The target is the UPF0147 protein CEE45_00835 from the Asgard group of archaea. Its binding site is a mostly helical surface where exposed nonpolar side chains lie among charged and polar ones.

Target sequence: MEDKIENSKMLLQQISSDHSVPKNIRRAAKEAYMAVTGKNSQEDDPPEVRANFAISILDEISQDPNCPLFARTKIWNILSQLETISAESQE

Starting sequence of the 88-residue minibinder: PSIPERVKEVAEELREAVERRLRKLRETGQENSRPANALLKIAIMMLEELEIAVREIENGLPESGIAAEFSDEILDFMENVVERLRAQ

Predicted structure:
């Protein structure tokens, strides 16, 4: 669990700092990063709630036609990791 | 192999892995179990992009559209998804 969260954070930072990625995608990646880490006013929320919020942001931008494939591929990787966190908390 | 060749190869591998996983879930009655299918969902989205690229390549347009966005790094990520699906 922790290593998947750390990998997701690393990928989100790579997207948010990559200036070949459109600004709206970079901002969304930063917002998802802040949600996962709890720095965006969600520090009291359990990890699955924070993961679900990040998932909703990332799902939206993964469908943006201006999102380049290399960034979208990273987003898909992050989504697979975050969805696992959400699924495990329900079991 | 060239990027277009890899796109076609990875598309075939991912399609087979997705179809095999779907068949297994159907046989066990778990085809609607969302938490158990997180990787499969992502794999289906990847396959949709790969299949668009394959059609562009087969239409003689490997340097336009989605096909032009593929790289060895992207294909390596997608092959990792294939391997993870096969391990399930």
């Amino acid at each position: 669990m922790e290593d998947k969260i750390e990998n997701s954070k690393m990928l989100l930072q790579q997207i948010s700092s990559d200036h070949s990625v459109p600004k709206n995608i970079r901002r969304a990646a930063k917002e998802a990063y802040m949600a996962v880490t709890g720095k965006n006013s969600q520090e009291d929320d359990p990890p699955e709630v924070r993961a679900n919020f990040a998932i909703s942001i990332l799902d939206e931008i993964s469908q943006d036609p201006n999102c380049p494939l290399f960034a979208r591929t990273k987003i898909w990787n992050i989504l697979s990791q975050l969805e696992t966190i959400s699924a495990e908390s329900q079991e | 192999p060239s990027i277009p060749e890899r796109v076609k190869e990875v598309a075939e591998e991912l399609r087979e892995a997705v179809e095999r996983r779907l068949r297994k879930l159907r046989e066990t009655g778990q085809e609607n179990s969302r938490p158990a299918n997180a990787l499969l969902k992502i794999a289906i989205m990847m396959l949709e992009e790969l299949e668009i690229a394959v059609r562009e390549i087969e239409n003689g347009l490997p340097e336009s559209g989605i096909a032009a966005e593929f790289s060895d790094e992207i294909l390596d990520f997608m092959e990792n998804v294939v391997e993870r699906l096969r391990a399930q």

All structures were computed, and every binding outcome was predicted from them rather than measured.

Initially, binder helix 2 placed I42, M45, M46 and E49 against target W76, and formed salt bridges from R34 to target E83 and from E49 to target R72. Binder loop residues E69 and F70 met target L69, while I74 and F77 in helix 3 together covered target L69, F70 and T73. Below, residues belong to the binder unless marked as the target's.

Under F70L, the predicted affinity of the starting design moved downward. Leucine still lay against target L69, but I74 lost its contact with that residue and R34 lost its salt bridge to target E83. The larger ring may have helped to seat the binder.

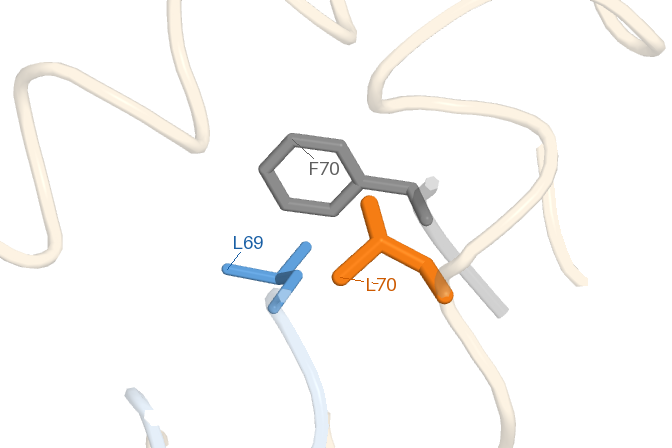
F70L beside target L69, with the old side chain gray, the new one orange and target residues blue. Each close-up shows one of several predicted models, with close polar atoms joined by dashes; a bond that most other predictions lack is treated as absent in the text.

Following F70I and R84K, the modelled complex showed impaired binding. Isoleucine only grazed target L69, and position 84 in helix 3 went from brushing target N77 and S80 to brushing S80 alone. Reduced loop packing seemed the likelier cause, although the edits were not separated.

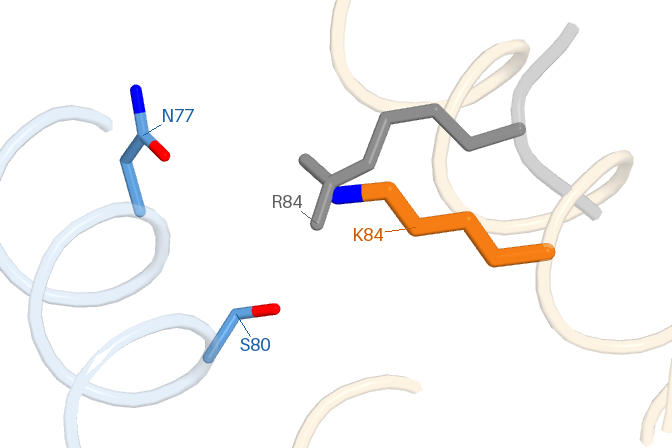
R84K beside target N77 and S80.

In the presence of M46P, predicted binding appeared greatly diminished. Methionine had rested on target W76, and the variant could not be placed reliably. Proline lacks a backbone amide hydrogen and probably disrupted helix 2.

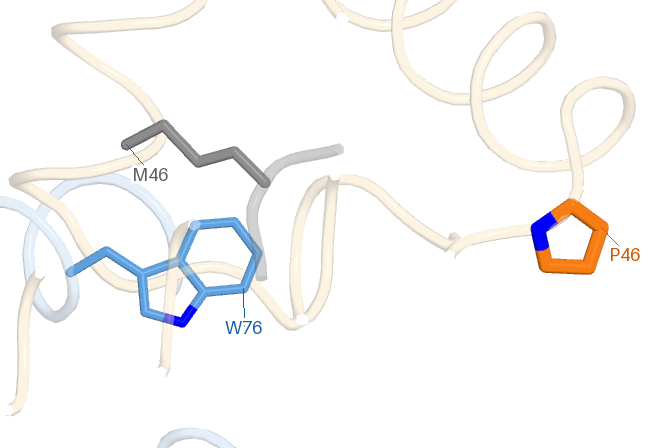
M46P, laid onto the earlier pose, beside target W76.

It seemed that M45V with F70D left predicted affinity far lower. The original residues had covered target W76 and L69, respectively, and no dependable binding mode remained. A shorter helix side chain and a charge beside leucine could each have weakened nonpolar packing.

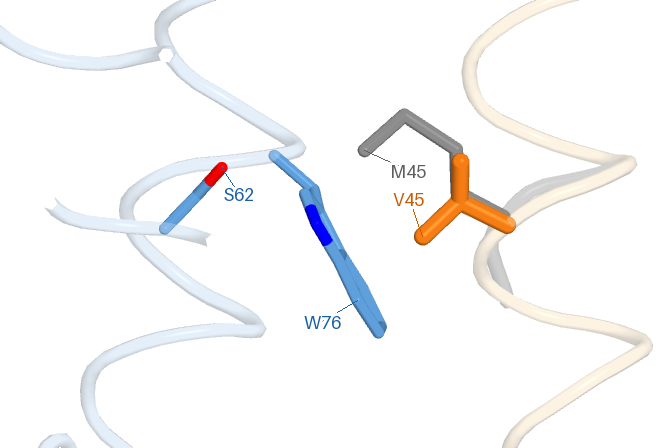
M45V beside target S62 and W76.

Under P35D and I42N, computed affinity fell steeply. In helix 2, P35 had touched target A87, and I42 had lain against target W76 and S80. Both positions became polar, plausibly a poor match for those contacts, but the new arrangement was uncertain.

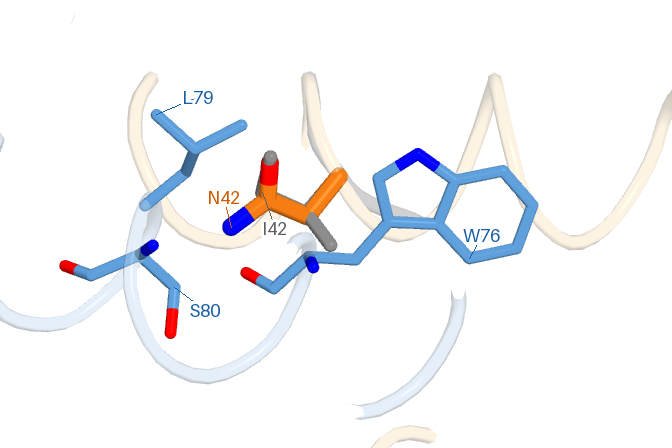
I42N, laid onto the earlier pose, with target W76, L79 and S80.

Following K41H and E69F, the modelled complex showed severely impaired binding. K41 in helix 2 had only skimmed target D59 and E83, whereas E69 had both packed against target L69 and hydrogen-bonded to its backbone. A phenylalanine side chain cannot form such a bond, though no trustworthy pose was available to confirm this explanation.

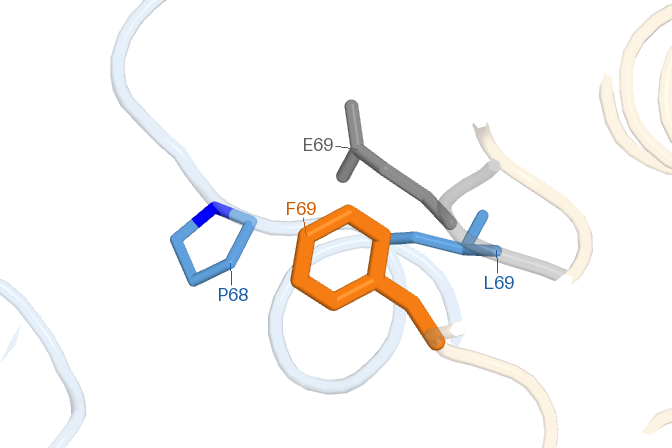
E69F beside target P68 and L69.

With A38R and I42L present, predicted binding appeared diminished. Arginine in helix 2 kept alanine's contact with target E83 and added a salt bridge to target D59, while leucine retained target W76 but lost S80. The binder shifted, gaining packing through M45 and F77 but losing contacts from R34, P35 and E49, which may have outweighed the gains.

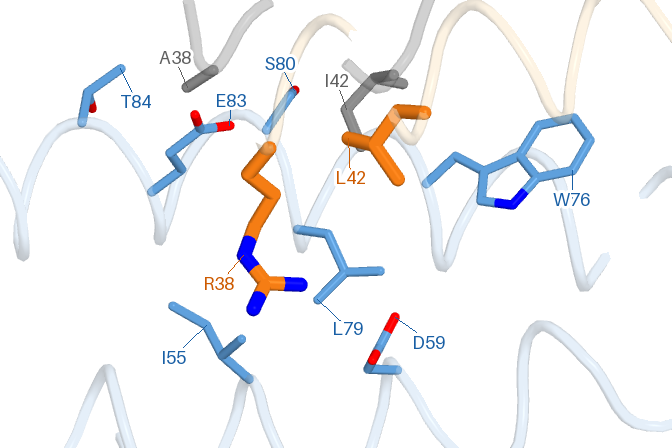
I42L and A38R among target I55, D59, W76, L79, S80 and E83.

K41H alone seemed to leave predicted affinity about where it was. Lysine's marginal contacts with target D59 and E83 disappeared at little apparent cost, which pointed to E69F as the damaging member of the earlier pair.

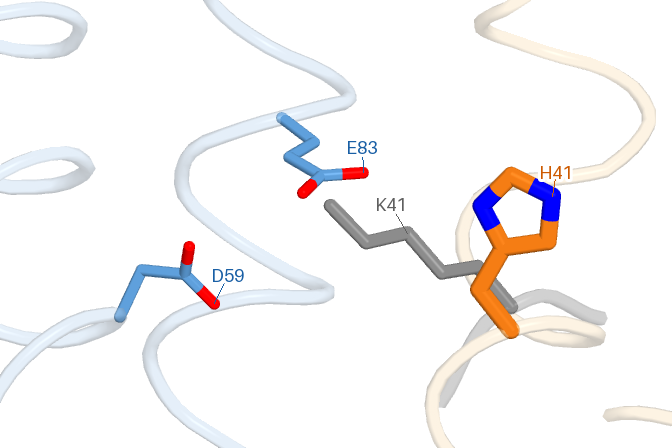
K41H beside target D59 and E83.

Under R34T and F70E, expected affinity moved downward. Threonine gave up the salt bridge to target E83, and position 70 moved from target L69 to target F70. In the shifted pose, I66 reached target L69 and F77 reached target N77, but E69 lost its packing and hydrogen bond. Both ends of the interface had apparently been disturbed.

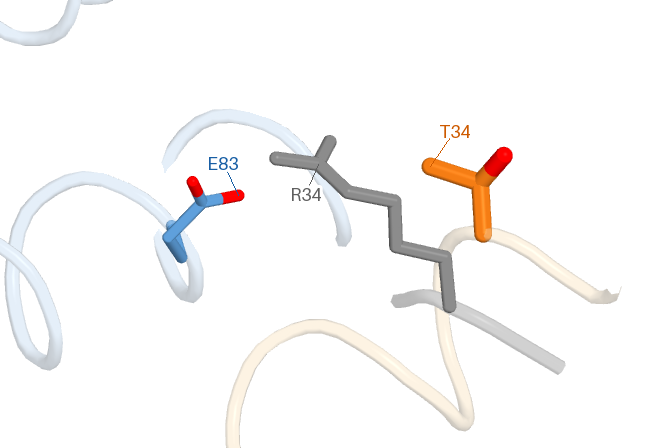
R34T beside target E83.

Following A38R and E69Q, the modelled complex showed improved binding. Where alanine had simply touched target E83, arginine formed salt bridges with both target D59 and E83, a natural match for this acidic patch. Glutamine preserved the packing and backbone hydrogen bond at target L69 without a negative charge. F77 also gained target W76 and N77, while E49 lost target W76. Neither edit was tested alone, and both were carried forward in the best design so far.

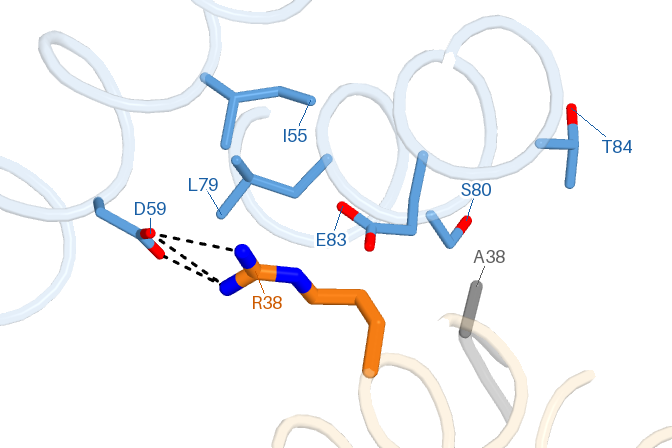
A38R among target I55, D59, L79, S80, E83 and T84.

In the presence of F70V and F77R, predicted binding appeared much weaker than in this new reference. Valine scarcely reached target L69. Arginine kept target T73 but exchanged target W76 and N77 for K74, and P35 lost target A87. Removing two aromatic rings and placing a positive charge near a lysine could both have contributed.

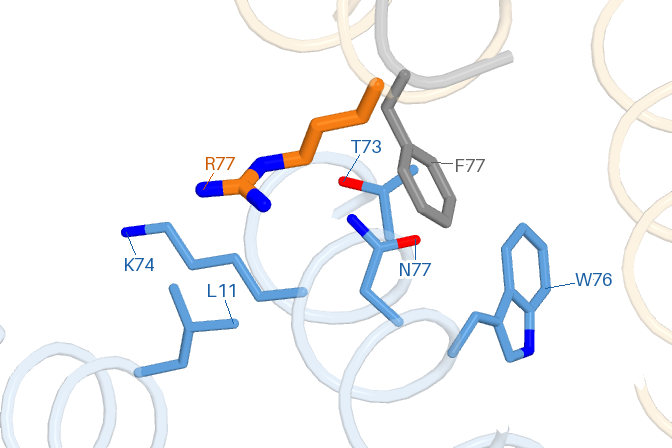
F77R with target T73, K74, W76 and N77.

It seemed that F70N left computed affinity lower. Asparagine made no lasting contact, Q69 lost its hold on target L69, and P35 left target A87. Although E49 now touched target L69, the result suggested that phenylalanine had helped to anchor the loop.

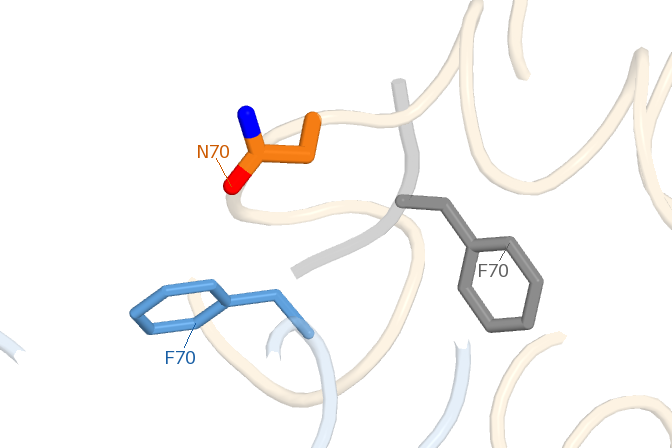
F70N near target F70, with the old binder laid onto the new pose.

Under I42W and E49Y, predicted affinity dropped sharply. Tryptophan kept target W76 and S80 and added L79, while tyrosine replaced the salt bridge to target R72 with a hydrogen bond and packing. These contacts did not explain so large a loss, though crowding at position 42 was possible.

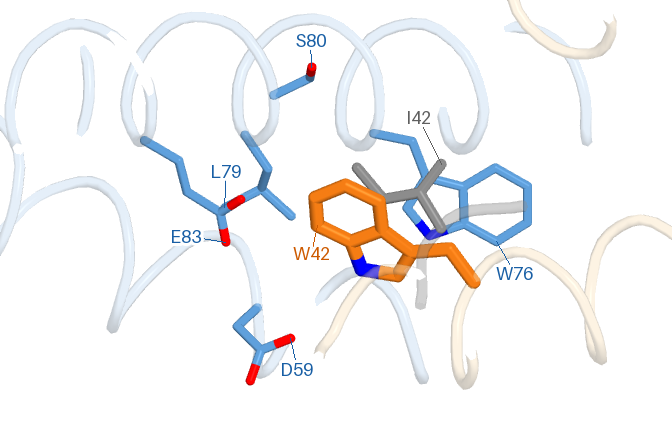
I42W among target D59, W76, L79, S80 and E83.

Following I42Y and I74Y, the modelled complex showed greatly impaired binding. I42 had fitted against target W76 and S80, and I74 against target L69, F70 and T73. The variant had no convincing placement, perhaps because one or both sites could not accommodate an aromatic ring.

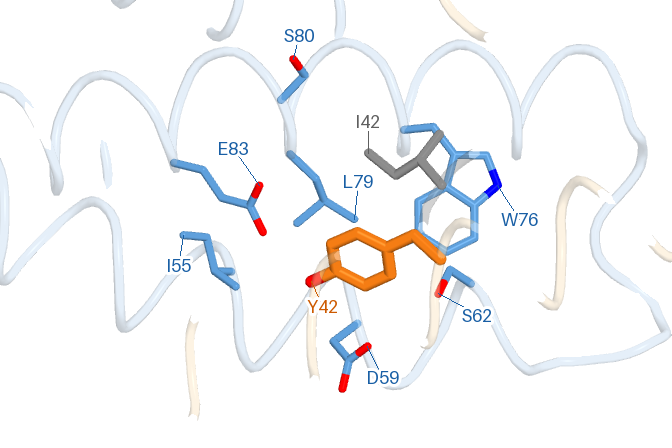
I42Y with nearby target residues, including D59, W76, L79 and S80.

In the presence of E49W, predicted binding appeared essentially unaffected. The salt bridge to target R72 gave way to packing against target L69, R72 and W76, so the broad indole may have compensated for the lost charge pair. The edit was not retained.

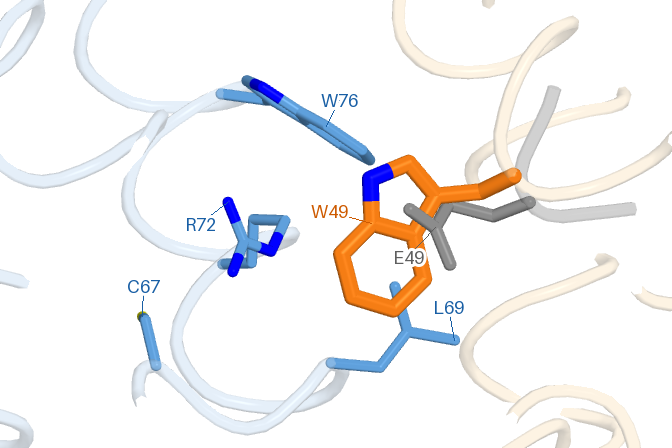
E49W with target C67, L69, R72 and W76.

P35T with I74T seemed to leave expected affinity lower. Position 35 lost target A87, and position 74 kept target L69 but no longer reached target F70 or T73. Either loss of packing could have accounted for the decline.

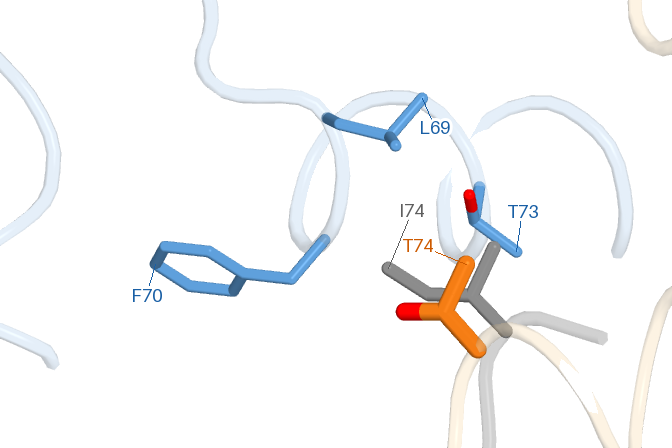
I74T beside target L69, F70 and T73.

Under I74W, computed affinity moved far downward. Isoleucine had nestled among target L69, F70 and T73, whereas the tryptophan variant could not be positioned with confidence. This single edit supported the inference that space at position 74 was limited.

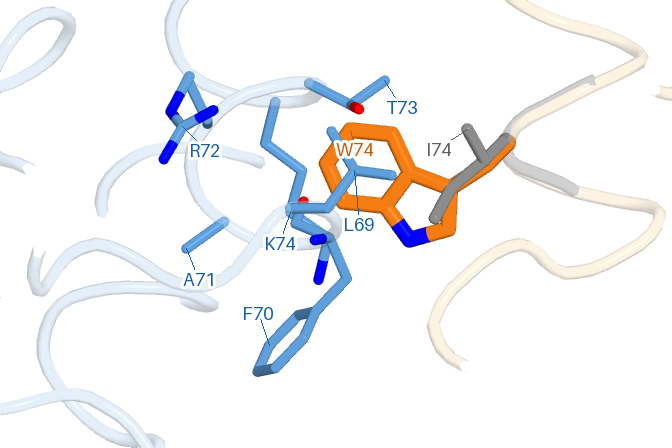
I74W, laid onto the earlier pose, with target residues L69 through K74.

Following R38Y and F70L, the modelled complex showed impaired binding. Tyrosine lay against target L79 and E83 but could not replace the salt bridges to target D59 and E83, while leucine still touched target L69. Because F70L alone had been unfavorable earlier, the cost of R38Y remained unclear.

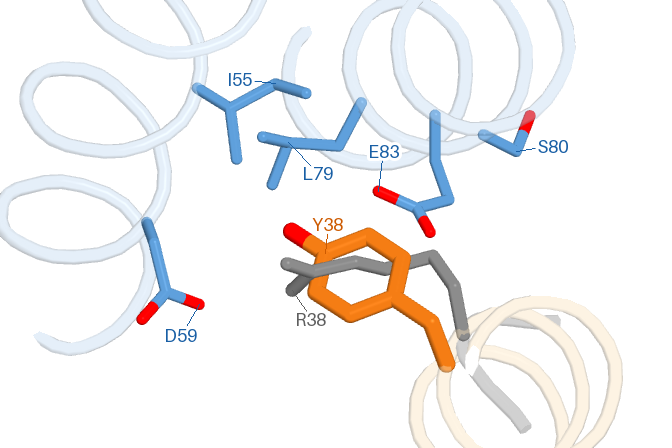
R38Y among target I55, D59, L79, S80 and E83.

In the presence of M46A, predicted binding appeared greatly enhanced. Alanine touched target W76 as methionine had, so that contact alone did not explain the gain. A small, helix-favoring residue may have let helix 2 settle against the indole without the backbone disruption expected of proline. The edit was kept.

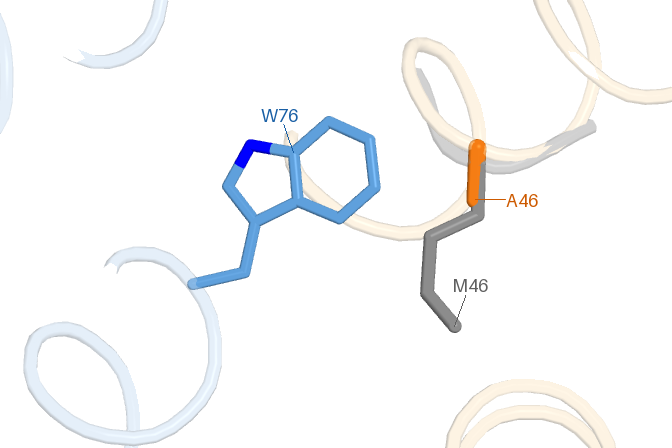
M46A beside target W76.

The best design overall combined A38R, M46A and E69Q, and was predicted to bind far better than the start: PSIPERVKEVAEELREAVERRLRKLRETGQENSRPANRLLKIAIMALEELEIAVREIENGLPESGIAAQFSDEILDFMENVVERLRAQ

Its interface was modelled with confidence. Alongside the packing around target W76 and L69, R34 and R38 formed salt bridges with target E83, and R38 and K41 with target D59. R34 also hydrogen-bonded to target N52 and S86, and R84 to target S80.

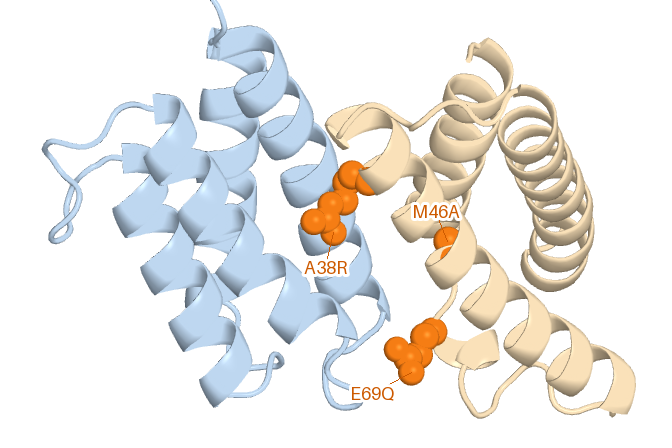
The final complex, with the target pale blue, the binder pale orange and side chains that differ from the start as orange spheres.

Overall, the predictions favored a binder that surrounded target W76 with closely fitted nonpolar side chains: isoleucine at 42, methionine at 45, a small alanine at 46 and phenylalanine at 77. Around target L69, they favored phenylalanine at 70, isoleucine at 74 and a hydrogen-bonding residue such as glutamine at 69. The acidic target pair D59 and E83 was best served by arginines at 34 and 38, although neither position was edited alone, while position 49 accepted either glutamate or tryptophan opposite target R72. The predictions disfavored proline at 46 and every design that replaced F70, put bulky aromatics at 42 or 74, or introduced polar residues at the main nonpolar contacts.